Side-chain substitutions in a minibinder against UPF0225 protein H7F38_16675

The target was the UPF0225 protein H7F38_16675 from Actinomycetota, or possibly one domain of it: MSYRADRAGRAGRADRVDDGPVTTAPTAFTVPTVPTTCPCQSGMPYQDCCRPFHLGEGTAPTAERLMRSRYCGFALQDEAYLLKTWHPSTRPLSVALDRGMRWHQLQILGRTGGGLLDRSGTVEFLAAYRRAGVAGEHHENSRFVRERGCWLYVGLA

The starting design was a helical minibinder of 92 residues: MTEAERREAHLANLKRLAADLAEVERELRGDPRAGTEEVKALRAFAREMREGVEELIRRGADEEELDRHIWSMDRKDPKNMALLVANLQALQ

Predicted starting complex, target first:
Amino acid sequence: MSYRADRAGRAGRADRVDDGPVTTAPTAFTVPTVPTTCPCQSGMPYQDCCRPFHLGEGTAPTAERLMRSRYCGFALQDEAYLLKTWHPSTRPLSVALDRGMRWHQLQILGRTGGGLLDRSGTVEFLAAYRRAGVAGEHHENSRFVRERGCWLYVGLA
Amino acid sequence: MTEAERREAHLANLKRLAADLAEVERELRGDPRAGTEEVKALRAFAREMREGVEELIRRGADEEELDRHIWSMDRKDPKNMALLVANLQALQ
Repeated sequence: MSYRADRAGRAGRADRVDDGPVTTAPTAFTVPTVPTTCPCQSGMPYQDCCRPFHLGEGTAPTAERLMRSRYCGFALQDEAYLLKTWHPSTRPLSVALDRGMRWHQLQILGRTGGGLLDRSGTVEFLAAYRRAGVAGEHHENSRFVRERGCWLYVGLA
Repeated sequence: MTEAERREAHLANLKRLAADLAEVERELRGDPRAGTEEVKALRAFAREMREGVEELIRRGADEEELDRHIWSMDRKDPKNMALLVANLQALQ
């Protein structure tokens, strides 16, 4: 799954004044919020859906499962997981994650290959987001390959 | 591709998957380690996957139903899912 945020309106986070001192010493960075429902829109709890892949407790058996787990990676700002699941031939040095981007919907539009028996496949999807109160959509037909038993994101199909 | 063509291709995919799963089960029965709990568990997992696929064939189930079956099996036992996929790949 490739992600390229529209960065127009980057000033949107500046419109939300959140500069008050914290009355307690929060450890929000060291204790990240774990969503209860999986962001990938499967309808399942995160701990039963994408979390095992993020924790390295398994690998996605199909290209669609990998794509959903990568969508969750973007939604949860998990750069390491995104890089780990990117094919080395196309992997960027870093992922420009936009912390002001809120992903709230994922719809699978189509697939080719990507099943248990396949070594390649595509997953076409529409992901909806809001940034600074402005709605947007990302449409992509993503290409995946399986190497050494693991599905990896390659790029646009 | 028409809806009928997609359904026919999906049915063919299910039949191929069921056949490959049966072959994995046969290979695991012949494995020198077939009596170990590890191989017995993997063979049972492969059988359960195949029986689910065969039920999907009988019902004329669509791609989403296959995906739900795969997802259910993966949640149940991710280690054996990974081993099963490796065995399916080795048939190629």

On the target, the site combined a largely nonpolar patch (M44, C49, F53, P61 and T62) with a loop bearing L116 and L117. Charged target residues, including D48, E64, R65, R111, D118, R119 and R146, completed it. All structures and outcomes here were model predictions, untested by experiment. Each round was compared with the reference, the best design up to that point.

1. Substituting D to E at position 74 and L to I at position 88 yielded a binder predicted to grip the target less firmly than the starting reference. E74 kept the salt bridge to target R65 and reached target F53, but I88 nearly lost the leucine's contact with target L117. That looser packing may have been the cost, though the substitutions were not separated.

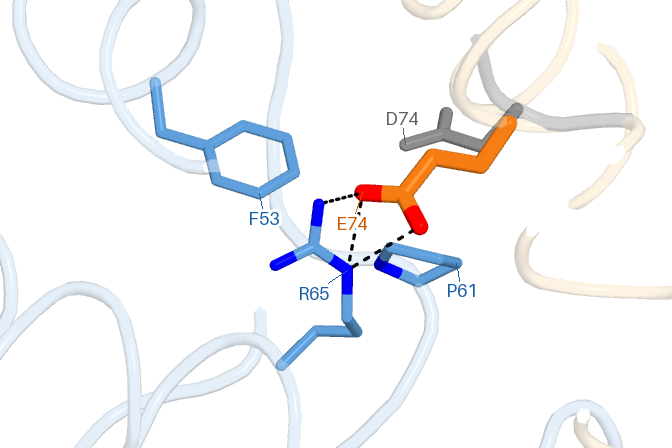
D to E at position 74 beside target F53, P61 and R65, with the old side chain gray, the new one orange and target residues blue. In every panel, a dashed line is a polar contact in that particular model; some don't hold up in repeat predictions, and the text doesn't count them.

2. With M to E at position 81 and Q to Y at position 89, the modelled binder appeared to bind far less tightly. These helix 4 residues had rested against target P61 and R146, respectively. The variant could not be placed reliably, so its contacts offered no explanation.

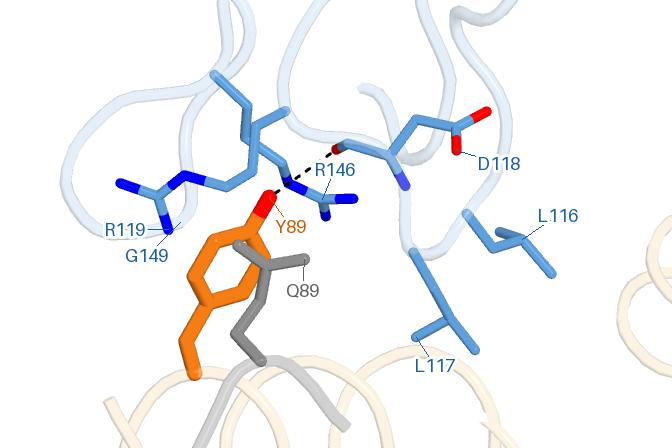
Q to Y at position 89, with target L116, L117, R119 and R146.

3. The predicted effect of E to R at position 27 and W to M at position 71 was a large improvement in target engagement. Position 27, in helix 1, made no lasting contact in either form. In helix 3, M71 kept the tryptophan's contacts with target M44 and R65 and added F53 and P61, suggesting that a flexible chain fitted this patch better than a rigid ring, although neither substitution was tried alone. Target R65 switched its salt bridge from binder D74 to D67, and binder Q89 gained a hydrogen bond to the backbone of target L117. This variant became the reference.

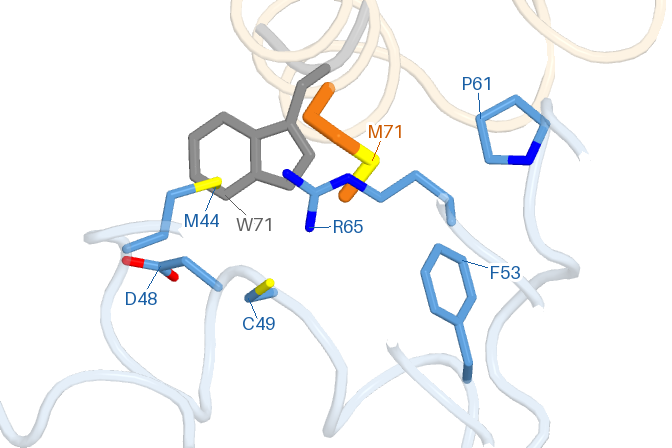
W to M at position 71, with target M44, C49, F53, P61 and R65.

4. Substituting R to F at position 16 and I to S at position 70 gave a binder expected to grip far less firmly. R16 had lain against target L117, and I70 had bridged target P61, T62 and L116. No dependable pose emerged. A small polar serine would plausibly leave that nonpolar surface uncovered, but F16 could also have contributed.

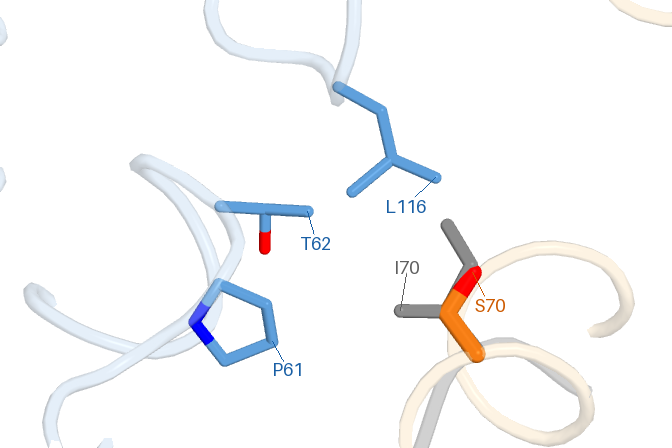
I to S at position 70, laid onto the reference pose, with target P61, T62 and L116.

5. With M to Y at position 71 and Q to E at position 89, the binder was predicted to bind less tightly. Y71 retained only target R65, giving up M44, F53 and P61. E89 formed a salt bridge with target R119 but lost the hydrogen bonds to the backbone of target L116 and L117, perhaps because glutamate lacks glutamine's donor group. Either loss could have mattered.

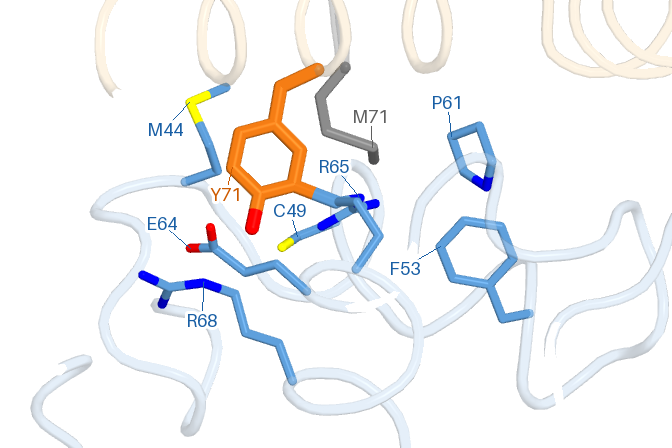
M to Y at position 71, with target M44, F53, P61 and R65.

6. Computed engagement fell sharply with D to S at position 77. Neither side chain at this loop position held a target contact, yet binder Q89 lost its bonds to the target backbone and binder D20 left target L117. The aspartate may have stabilized the turn into helix 4, positioning that helix indirectly.

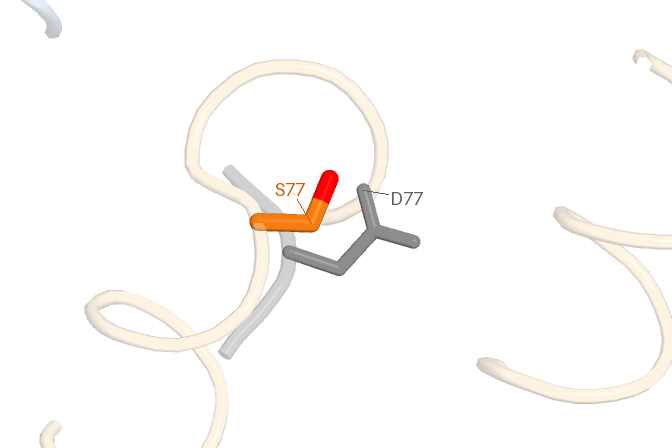
D to S at position 77, with no target residue near enough to draw.

7. Substituting D to N at position 67 and I to Y at position 70 yielded a far weaker predicted grip. D67 had paired with target R65, and I70 had sat between target P61 and L116. The variant had no reliable pose, so the lost charge and an oversized ring were only candidate explanations.

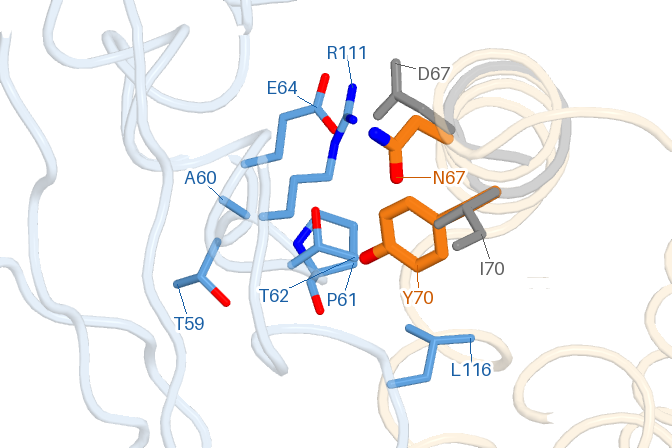
I to Y at position 70 and D to N at position 67, laid onto the reference pose, with target P61, T62, E64, R111 and L116.

8. With D to A at position 20, the modelled binder appeared to bind more tightly. Both side chains met target L117 from helix 1, but a methyl group probably suited that leucine better than a carboxylate, which is costly to shield from water. Binder R16 also gained a salt bridge to target D118, and binder L88 reached target L116. The substitution was carried into the new reference.

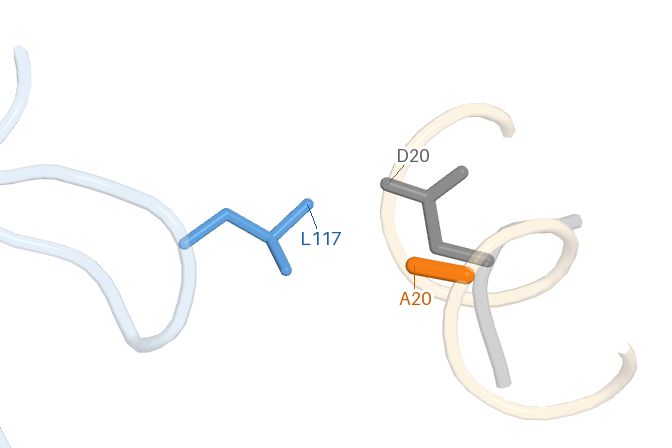
D to A at position 20, with target L117.

9. The predicted effect of D to Q at position 67 was reduced engagement. Glutamine removed the like-charge approach to target E64 and hydrogen-bonded to target T62, but gave up the salt bridge with target R65. Binder M71 also slipped off target F53 and P61, suggesting that the bridge had helped seat helix 3.

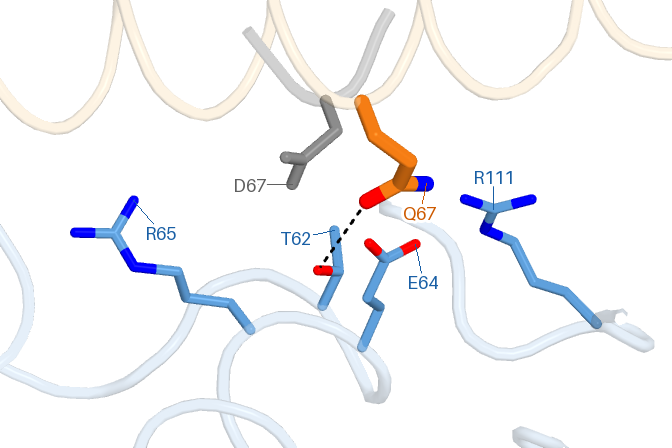
D to Q at position 67, with target T62, E64, R65 and R111.

10. Substituting K to R at position 40 gave a binder predicted to grip about as firmly as the reference. This helix 2 position kept its charge and had no persistent target contact either way. The reference stayed unchanged.

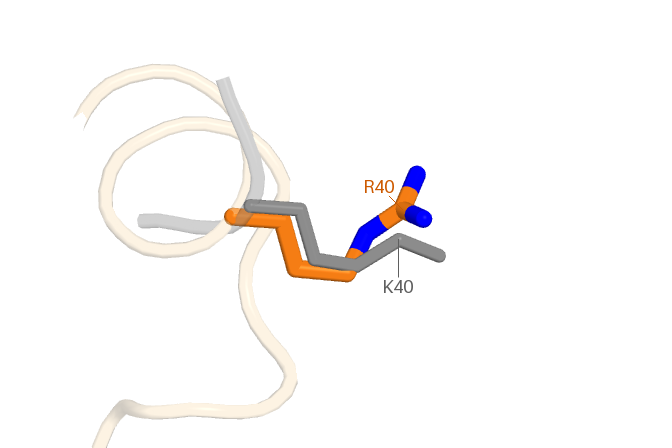
K to R at position 40, with no target residue near enough to draw.

11. With M to V at position 49, the binder was expected to bind about as tightly. The methionine, in helix 2, had only grazed target L116, and losing that touch apparently cost little. Valine was not adopted.

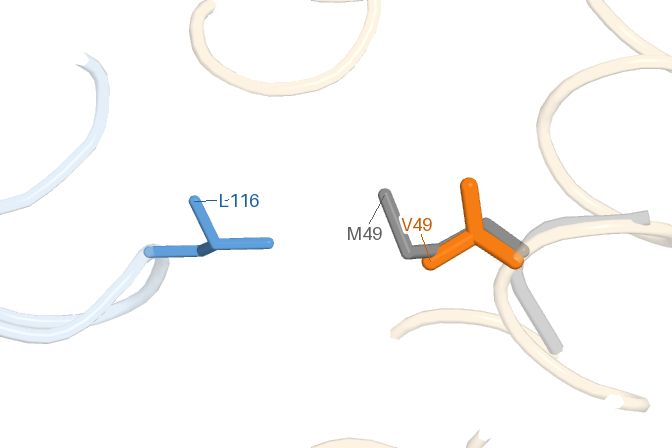
M to V at position 49, with target L116.

12. Computed engagement after D to H at position 74 and Q to N at position 92 was comparable to the reference. H74 settled against target F53, which the aspartate had merely brushed, while N92 lost the hydrogen bond to the backbone of target L117. The changes could have been minor or offsetting, and neither was kept.

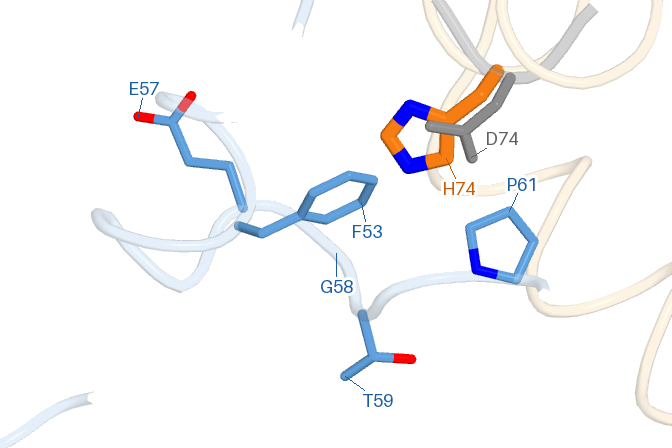
D to H at position 74, with target F53, E57 and P61.

13. Substituting R to A at position 26 and D to P at position 74 yielded a binder predicted to grip less firmly. Position 26 had no stable contact before or after, P74 lost the light touch on target F53 and P61, and binder I70 left target T62. Proline may have distorted helix 3, though its effect was not isolated.

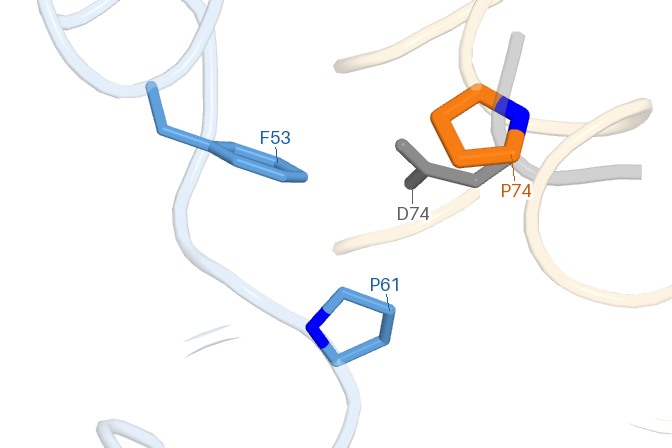
D to P at position 74, with target F53 and P61.

14. With R to P at position 16 and V to W at position 85, predicted binding was far weaker. R16 had engaged target L117 and D118, whereas V85 had scarcely reached target L116 and R146. No trustworthy pose was found. Proline could have disrupted helix 1, or tryptophan could have crowded the target loop.

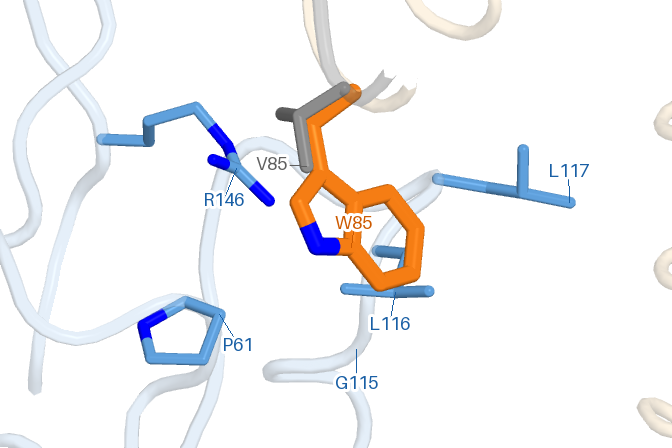
V to W at position 85, laid onto the reference pose, with target P61, L116, L117 and R146.

15. Substituting E to D at both positions 63 and 64 had little effect on modelled engagement. In helix 3, D63 stayed against target R111. Binder D64 gained a salt bridge to that arginine but approached target E64, so attraction and repulsion may have cancelled. The reference was retained.

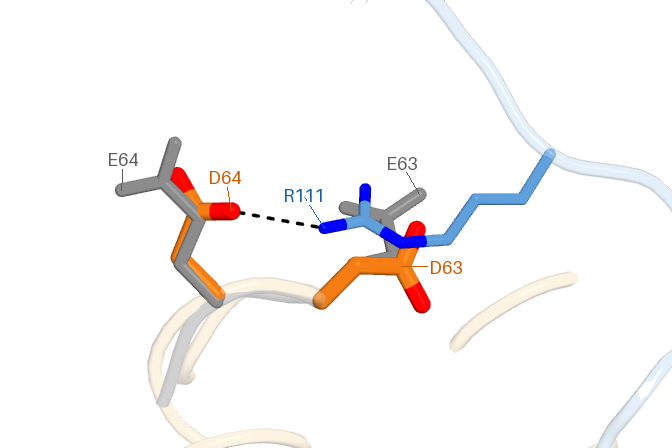
E to D at positions 63 and 64, with target R111.

16. Substituting Q to N at position 92, now alone, gave a binder expected to grip about as firmly. The shorter terminal side chain lost its bond to the backbone of target L117, which suggested that this bond contributed little. The substitution was not carried forward.

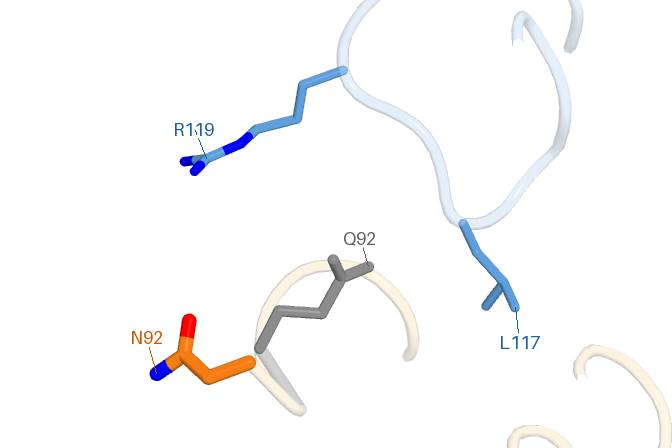
Q to N at position 92, with target L117 and R119.

17. With L to W at position 17 and P to H at position 78, the modelled binder appeared to bind far less tightly. W17 kept target L116 and L117 and added G115, while H78 exchanged a faint contact with target E57 for contacts with P52 and G58. Binder I70, however, lost target L116. The larger side chains may have displaced this central packing, or removing proline may have altered the start of helix 4.

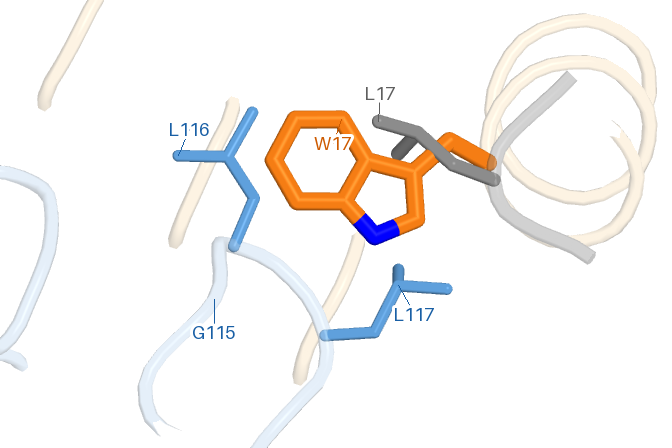
L to W at position 17, with target G115, L116 and L117.

The best design came from round 8 and ranked far above the start in predicted binding. It carried D to A at position 20, E to R at position 27 and W to M at position 71: MTEAERREAHLANLKRLAAALAEVERRLRGDPRAGTEEVKALRAFAREMREGVEELIRRGADEEELDRHIMSMDRKDPKNMALLVANLQALQ

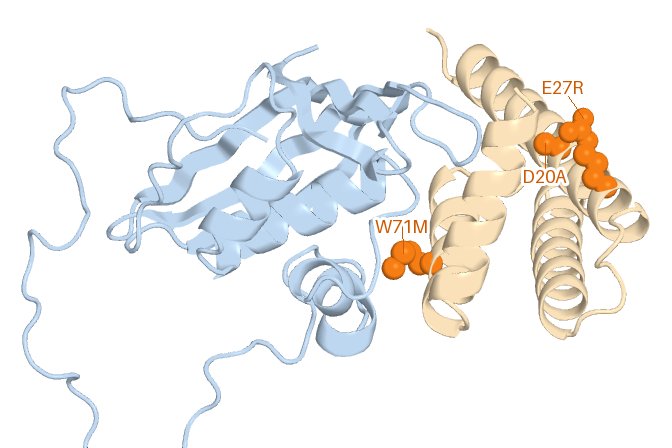
The final complex, with the target pale blue, the binder pale orange and side chains that differ from the start as orange spheres.

Overall, the predictions favored a binder that covered two nonpolar areas with moderately sized side chains. Around target L116 and L117, that meant leucines at binder positions 17 and 88 and alanine rather than aspartate at 20. Binder I70 spanned target L116 and P61, and a flexible methionine at 71 reached target F53 and P61. The favored polar partners were an aspartate at 67 for target R65, an arginine at 16 for target D118 and a glutamine at 89 for the target loop's backbone, with binder D77 apparently providing indirect support.

The predicted preferences at binder positions 20, 67 and 77 were clearest, because the others rested on paired substitutions. Positions 40, 49, 63, 64 and 92 tolerated the changes tried. The predictions argued against bulky aromatics at 17, 70, 71, 85 or 89, serine at 70 or 77, loss of the charge at 67, and new prolines within the contacting helices.